Nanobody designs against Clunio marinus CLUMA_CG000664

Target, CLUMA_CG000664 isoform A (possibly one domain of it): MATPITPDDWKKIELIKIIEKYDVLYRRDKIKEIREKNEAWQMVLAEYRLIDEETDEESCRRLWRIIRGQFVASQPKVYTLAPYLKFLLVSIVPI

Starting nanobody (VHH): EVQLVESGGGVVQPGGSLRLSCVASRITDRRLAIAWYRQTPGNQRDWLATILVLGTELYADSVKGRFTVSRDNAKNTVYLQMNSLRPEDTALYYCRDMKTNYWGQGTLVTVSS

A model of the two together, with the target as the first chain:
Amino acid sequence: MATPITPDDWKKIELIKIIEKYDVLYRRDKIKEIREKNEAWQMVLAEYRLIDEETDEESCRRLWRIIRGQFVASQPKVYTLAPYLKFLLVSIVPI
Amino acid sequence: EVQLVESGGGVVQPGGSLRLSCVASRITDRRLAIAWYRQTPGNQRDWLATILVLGTELYADSVKGRFTVSRDNAKNTVYLQMNSLRPEDTALYYCRDMKTNYWGQGTLVTVSS
Repeated sequence: MATPITPDDWKKIELIKIIEKYDVLYRRDKIKEIREKNEAWQMVLAEYRLIDEETDEESCRRLWRIIRGQFVASQPKVYTLAPYLKFLLVSIVPI
Repeated sequence: EVQLVESGGGVVQPGGSLRLSCVASRITDRRLAIAWYRQTPGNQRDWLATILVLGTELYADSVKGRFTVSRDNAKNTVYLQMNSLRPEDTALYYCRDMKTNYWGQGTLVTVSS
């Protein structure tokens, strides 16, 4: 049974769409430099502040960790945000 | 707090088109994120489409390909373009500000032959 999308869910969708643009943050097939990841997070933070102007990098990283964890833990069950997280399926599930 | 006023509803024939407007006031230095809903008597409001702060457009399966959401930030207005209208699209249409959860008062759309 799918749950309705809440206002907080819409904020999560916005973050998901920003993060999708920076594959260094979710590609499992590469060892990434900390500098590349940090730079990507600065870009994510700059964009996400248009939505939540009082946020900081730690909060964005924590929210992403929660979303990704919920998505992974929900498989194969229904997860409200799953339609927006399909790009992770290539990154998480081997062949 | 934000105030939202929907307009553009009316009576159209099946297959016709209509553009709804959602005008926001009391907005300070933020882009609109607006979701459109509709409601028939005795039923819950059904989500149709959303335009998010960063411009992402989301659509319910029932309206994909027929409805388009768009935004004019200079006018603090979000539009819902409805094409190929069907009798089952008859409803009261609402916009909702996603930041504050405030609703407009609704605009009536009637699709009848």

The site on the target was mostly helical, with a hydrophobic surface formed by Trp10, Ile13, Ile18, Leu50, Ile51 and Tyr84, interspersed with the charged Glu14, Lys17 and Glu47. It was bordered by the N-terminal loop, Met1 to Pro7, and by Glu53 in another loop. Residues were numbered sequentially along each chain, not by an antibody scheme. All structures and outcomes here were computed predictions, and none was checked by experiment.

The starting binder engaged the target mainly through CDR2 residues Leu52, Val53, Leu54 and Leu58, while Met98 in CDR3 rested on target Trp10. Each candidate was made from, and compared with, the best design so far, called the template.

Candidate 1. Under Leu52Pro/Leu54Ile, the interface was predicted to become weaker. In the template, binder Leu52 lay against target Trp10, Ile13 and Glu14. Binder Leu54 hydrogen-bonded through its backbone to target Glu14 and touched target Ile18, Leu50 and Ile51. The candidate had no reliable pose, so its contacts could not be read. Either edit might have disturbed this stretch of CDR2, and both were dropped.

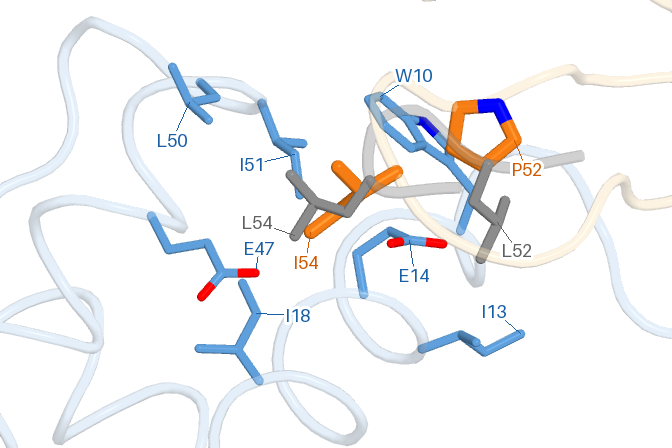
Leu52Pro/Leu54Ile near target Trp10, Ile13, Glu14, Ile18, Leu50 and Ile51, with old side chains in gray, new ones in orange and target residues in blue. Throughout, dashed lines are the polar contacts of just the one model drawn; the description keeps to bonds found in a majority of the models.

Candidate 2. Next to the template, Leu54Arg/Asn101Ser was predicted to bind worse. Binder Leu54 had occupied the hydrophobic patch around target Ile18, Leu50 and Ile51, whereas Asn101 in CDR3 only grazed target Pro7. No dependable pose emerged. A long, charged arginine plausibly suited that patch poorly, but its effect could not be separated from the serine's. Neither edit was kept.

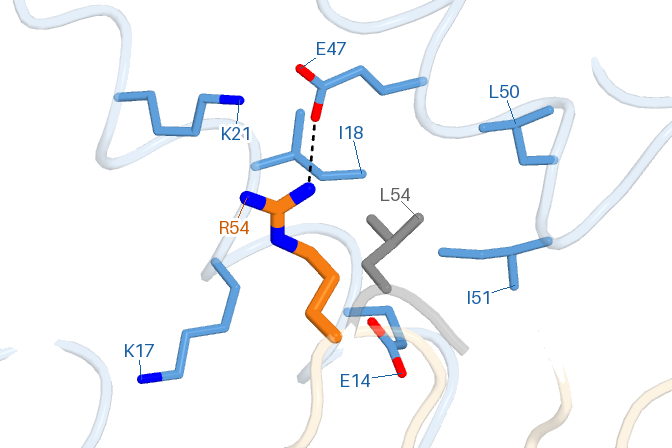
Leu54Arg with target Glu14, Lys17, Ile18, Glu47, Leu50 and Ile51.

Candidate 3. The modelled interaction of Thr50Arg lost strength against the template. Binder Thr50, in CDR2, had made no consistent target contact, and the variant could not be placed with confidence. Lost contacts therefore did not explain the result, though arginine may have brought too much bulk or an unsuitable charge beside the interface. The template stayed.

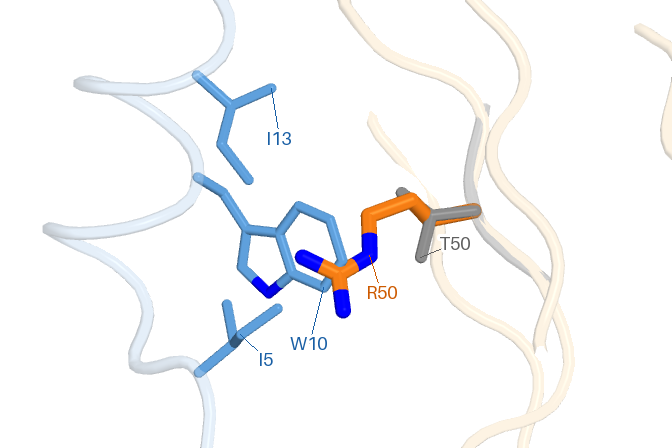
Thr50Arg, laid onto the earlier design's pose, near target Ile5, Trp10 and Ile13.

Candidate 4. Leu52Tyr weakened the predicted interface. The binder's leucine had fitted against target Trp10, Ile13 and Glu14, and with tyrosine there the binding mode was uncertain. A broad, rigid ring with a polar tip probably could not reproduce that fit. The edit was dropped.

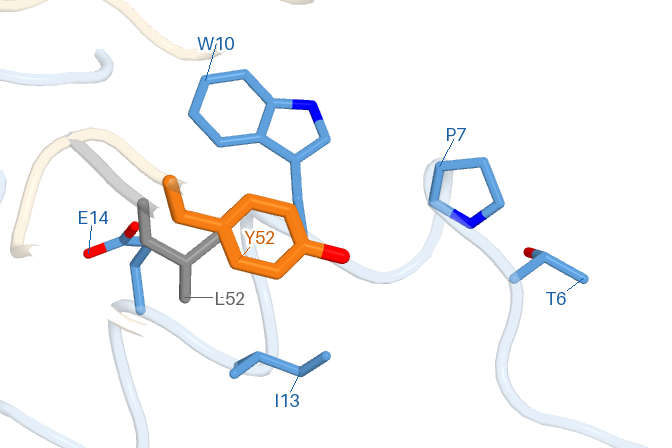
Leu52Tyr beside target Pro7, Trp10, Ile13 and Glu14.

Candidate 5. Leu52Pro on its own was expected to bind worse than the template. Again no reliable pose replaced the leucine's contacts with target Trp10, Ile13 and Glu14. Proline has less reach, restricts the backbone and lacks an amide hydrogen, any of which could have mattered here. This edit alone was thus enough to give the kind of loss seen in candidate 1, and it was not kept.

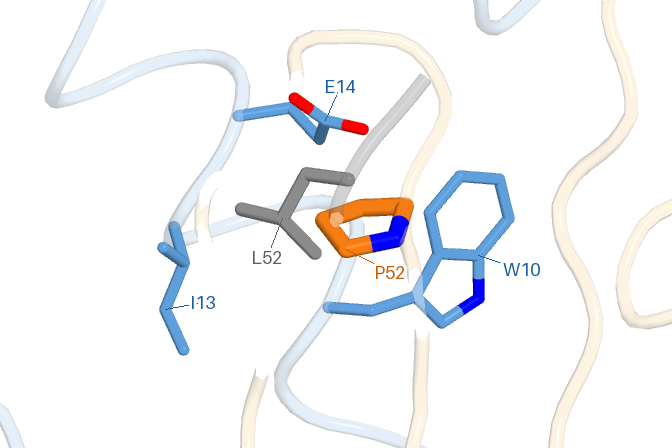
Leu52Pro beside target Trp10, Ile13 and Glu14.

Candidate 6. With Thr50Asp/Val53Ile, the computed interaction gained strength over the template. Binder Val53 had touched target Ile51 and made a backbone hydrogen bond to target Glu14. Isoleucine retained both and, being one carbon larger, also reached target Trp10. Binder Asp50 brushed target Ile5, where threonine had had no steady partner, and binder Leu54 gained contact with target Glu47. Fuller hydrophobic packing was a plausible reason, although neither edit was tested alone. This candidate became the template.

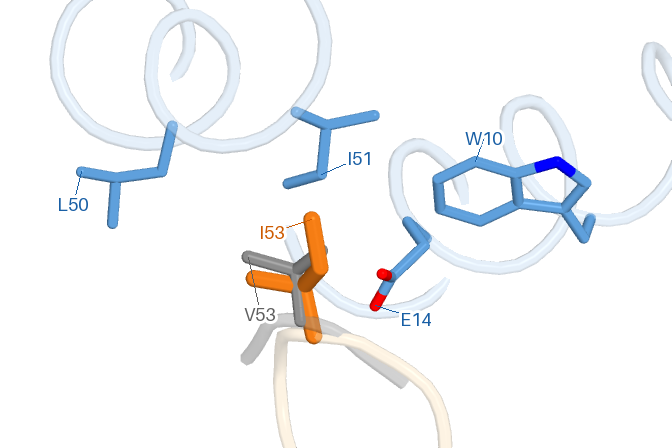
Val53Ile among target Trp10, Glu14, Leu50 and Ile51.

Candidate 7. Under Leu52Met/Ile53Thr, the predicted interface became neither appreciably stronger nor weaker. Binder Met52, flexible and close to leucine in size, touched the same target Trp10, Ile13 and Glu14. Binder Thr53 lost contact with target Trp10 but kept Ile51 and the backbone bond to Glu14, adding contact with target Leu50 and a second hydrogen bond to Glu14. The polar gain may have offset the hydrophobic loss, or the two edits may have offset each other. The template was retained.

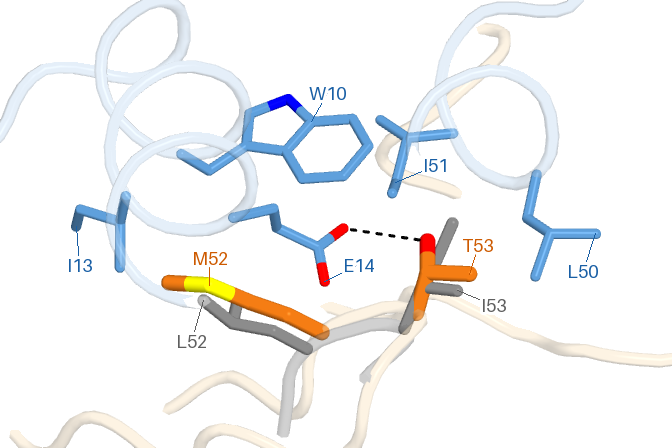
Leu52Met/Ile53Thr with target Trp10, Ile13, Glu14, Leu50 and Ile51.

Candidate 8. Compared with the template, Leu52Thr was predicted to bind far worse, and it had no trustworthy pose. Threonine is short, polar and branched next to the backbone, so it probably could not cover target Trp10, Ile13 and Glu14 as leucine and methionine had. The edit was discarded.

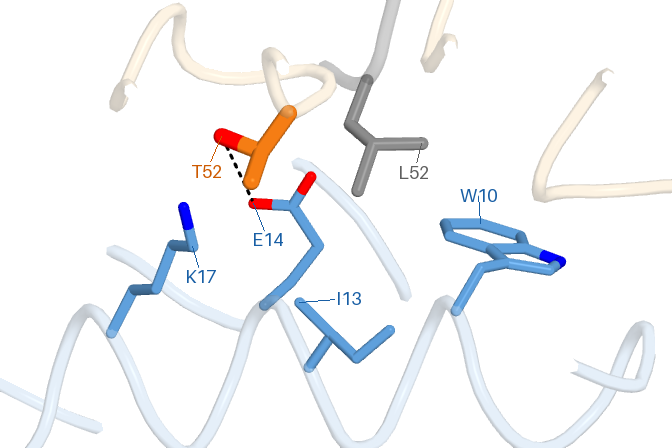
Leu52Thr near target Trp10, Ile13, Glu14 and Lys17.

Candidate 9. The modelled interaction of Leu54Ile kept about the strength of the template. Binder residue 54 held its backbone bond to target Glu14 and its contacts with Ile18 and Ile51, while trading packing against target Glu14 and Glu47 for Lys17. The pose shifted, and binder Arg31 and Asp50 formed hydrogen bonds to the target's Leu50 backbone and Tyr84, respectively. Binder Leu52 moved from target Trp10 and Glu14 toward Lys17, and binder Ala33 also left Trp10. Gains and losses apparently balanced, and the template kept its leucine.

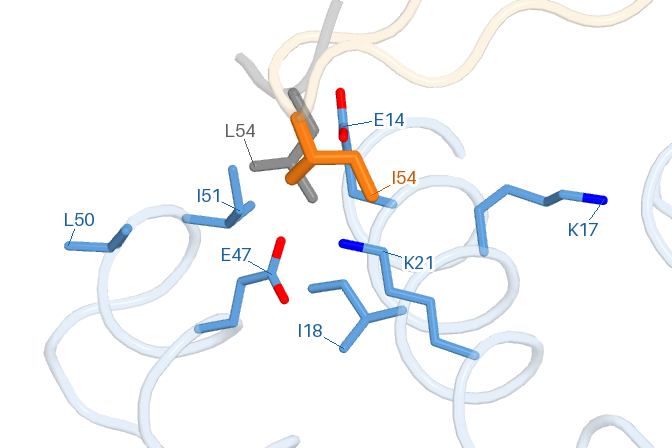
Leu54Ile with target Glu14, Lys17, Ile18, Glu47 and Ile51.

Candidate 10. Under Leu58Val, the interface was predicted to become stronger. Binder Leu58 had touched target Ile5 and Tyr84, whereas valine touched Lys17 and Tyr84 in a shifted pose. Binder Asp50 now lay against target Tyr84 and hydrogen-bonded to it, and binder Arg31 bonded to the backbone of target Leu50. In exchange, binder Ala33 and Leu52 left target Trp10, and binder Leu54 left target Ile18. The smaller side chain may have let the binder settle more comfortably, though similar new bonds had brought no gain in candidate 9. This became the template.

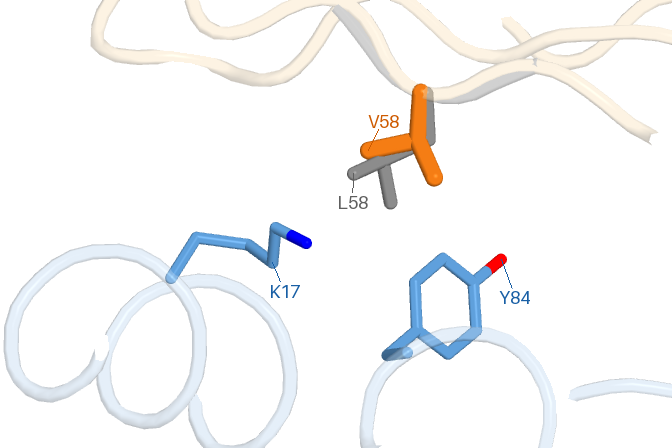
Leu58Val with target Lys17 and Tyr84, the old binder laid onto the new pose.

Candidate 11. Next to the template, Ala33Pro/Asn101Asp was predicted to bind better. In CDR1, Pro33 rested on target Trp10, where alanine had had no stable contact. In CDR3, Asp101 lost the asparagine's hydrogen bond to the backbone of target Ile5 and found no steady partner. The pose moved again, bringing binder framework residue Trp47 against target Ala2, Thr3 and Pro4, while binder Arg31 and Asp50 gave up the contacts gained in candidate 10. Proline rings pack well on aromatic ones, so both new patches could have helped, but the credit could not be divided between the edits. Both were carried forward.

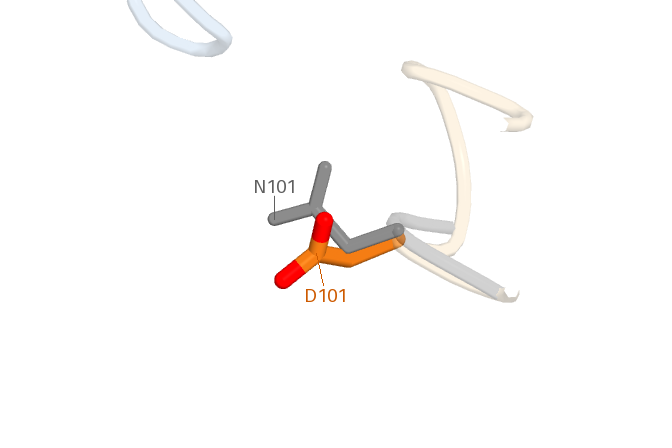
Asn101Asp, with the old binder laid onto the new pose and no target residue close enough to be drawn.

Candidate 12. The computed interaction of Leu52Tyr/Met98Trp lost a great deal of strength against the template. Binder Leu52 had by now been lying against target Ile5, Ile13 and Glu14, and binder Met98 also touched Ile5. With two large rings introduced, no convincing pose was found. Crowding was a likely cause, but tyrosine had already been unfavorable alone, so the tryptophan could not be judged. Neither edit was kept.

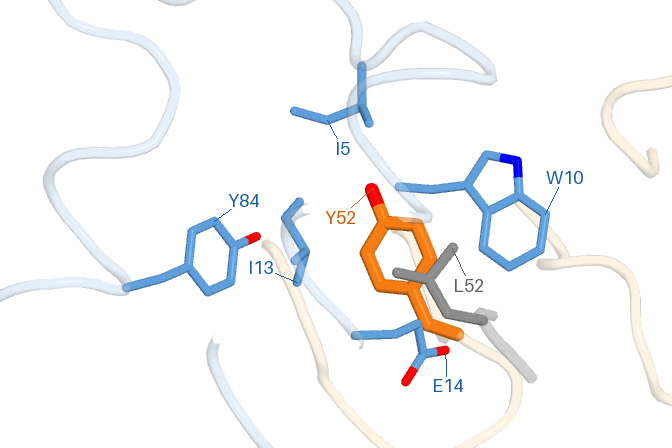
Leu52Tyr near target Ile5, Trp10, Ile13, Glu14 and Tyr84.

Candidate 13. Under Leu52Phe/Ile53Leu, the predicted interface became much weaker. Binder Leu53 reproduced the isoleucine's contacts, while Phe52 kept target Ile13 and Glu14 but exchanged Ile5 for Tyr84. In the shifted pose, binder Trp47 came off target Ala2, Thr3 and Pro4. A hydrogen bond from binder Asp50 to target Tyr84 appeared, and binder Leu54 and Thr56 touched target Leu50 and Lys17, respectively, apparently without compensating. The ring may have pushed the binder off the N-terminal loop, although its effect was not isolated. The template stayed.

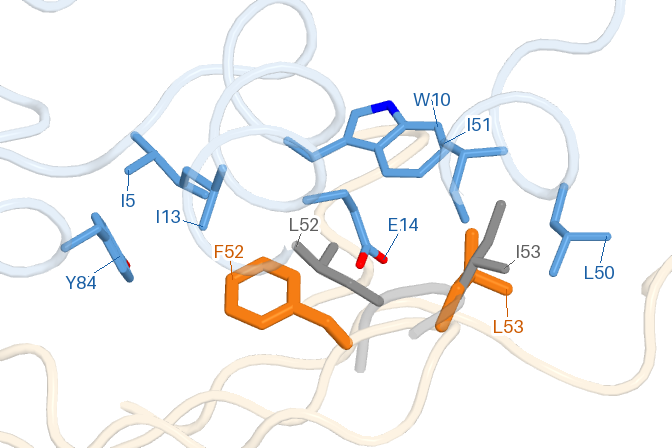
Leu52Phe/Ile53Leu with target Ile5, Trp10, Ile13, Glu14, Ile51 and Tyr84.

Candidate 14. Met98Leu was expected to bind better than the template. Binder Met98 had touched only target Ile5, whereas leucine lay against Ile5, Pro7 and Trp10 and made a backbone hydrogen bond to Trp10. Binder Arg96 and Asp101 also reached target Pro7, and binder Leu54 gained target Leu50. The compact, branched side chain probably seated CDR3 more snugly where the target's loop met its helix. This became the template.

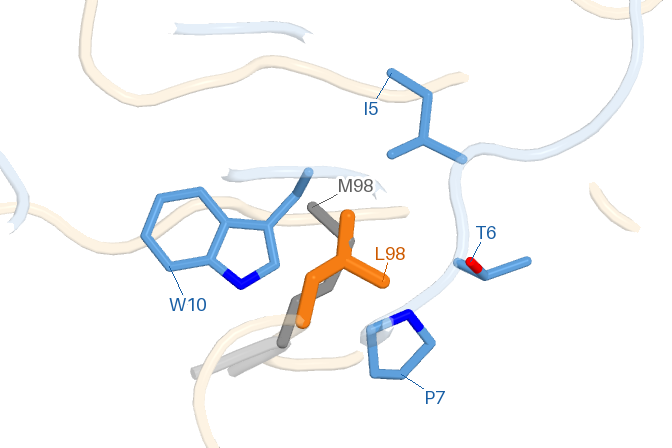
Met98Leu with target Ile5, Thr6, Pro7 and Trp10.

Candidate 15. With Val58Ile, the modelled interaction lost much strength against the template. Both binder side chains touched target Ile5 and Tyr84, so the contacts did not explain the drop. Since valine had also outperformed leucine, there may have been little room for an extra carbon here. Valine was retained.

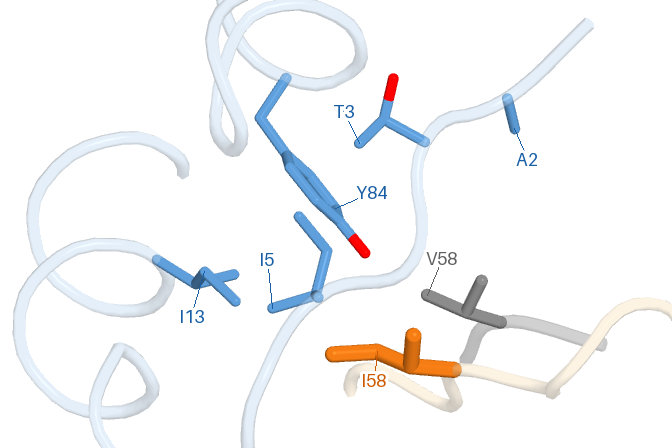
Val58Ile near target Ala2, Thr3, Ile5, Ile13 and Tyr84.

Candidate 16. Under Leu52Tyr, made on this newer template, the interface was predicted to become far weaker. Like phenylalanine, the binder's tyrosine kept target Ile13 and Glu14 and swapped Ile5 for Tyr84. The pose shifted, binder Trp47 lost target Thr3 and Pro4, and binder Asp50 traded a hydrogen bond with the backbone of target Ile5 for one with Tyr84. Binder Gln44 and Thr56 picked up target Met1 and Lys17, respectively. This single edit supported the inference that a ring at position 52 loosened the hold on the N-terminal loop. It was dropped.

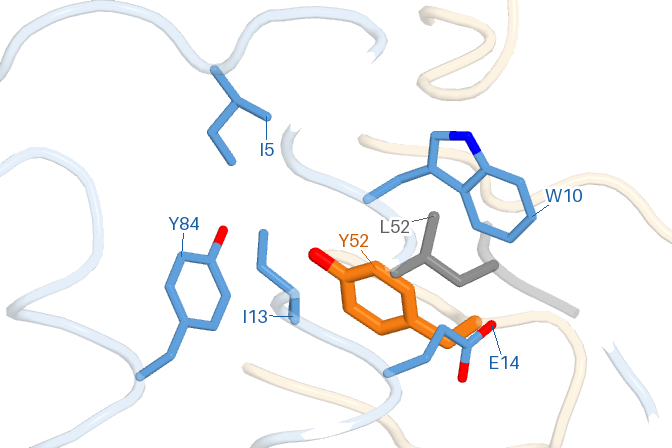
Leu52Tyr with target Ile5, Trp10, Ile13, Glu14 and Tyr84.

The best design overall was candidate 14, carrying Ala33Pro/Thr50Asp/Val53Ile/Leu58Val/Met98Leu/Asn101Asp. It was predicted to bind far better than the starting nanobody, with a confidently modelled interface.

Final sequence: EVQLVESGGGVVQPGGSLRLSCVASRITDRRLPIAWYRQTPGNQRDWLADILILGTEVYADSVKGRFTVSRDNAKNTVYLQMNSLRPEDTALYYCRDLKTDYWGQGTLVTVSS

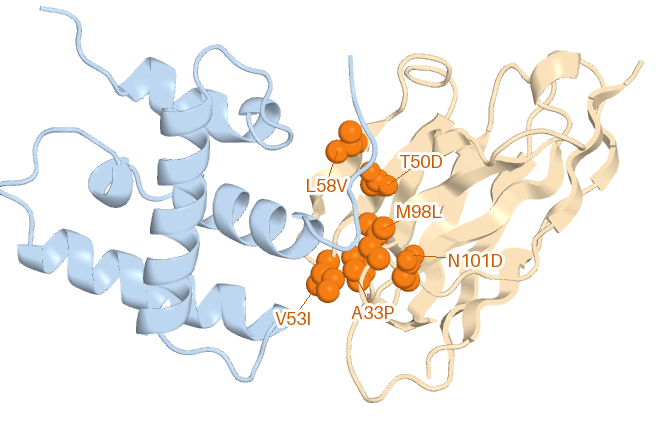
The whole final complex, with the target in pale blue, the binder in pale orange and side chains that differ from the start as orange spheres.

The predictions favored a binder that covered the target's hydrophobic helical surface and its N-terminal loop together. CDR2 carried the core, with the backbone of binder residues 53 and 54 hydrogen-bonded to target Glu14. Position 52 needed a medium-sized, non-aromatic hydrophobic side chain against target Ile5, Ile13 and Glu14, with leucine preferred and methionine tolerated in a paired edit. Isoleucine suited position 53, between target Trp10 and Ile51, and leucine or isoleucine suited position 54, by target Ile18 and Ile51. Position 58 favored the small valine beside target Ile5 and Tyr84, and position 98 favored leucine against target Ile5, Pro7 and Trp10.

Around that core, binder Pro33 and Lys99 lay on target Trp10, binder Trp47 covered target Ala2 to Pro4, and binder Asp50 bonded to the backbone of target Ile5. Pro33, Asp50, Ile53 and Asp101 were adopted only in pairs, so their individual value remained uncertain. Binder Asp29 sat close to the like-charged target Glu53, a possible repulsion that was never tested.

The predictions argued against aromatic rings, proline or threonine at binder position 52, arginine at 50, and side chains larger than valine at 58. Arginine at 54 was also suspect, though seen only in a pair. A new hydrogen bond to target Tyr84 did not by itself signal an improvement, and the later candidates that lost hold of the target's N-terminal loop were predicted to bind much worse.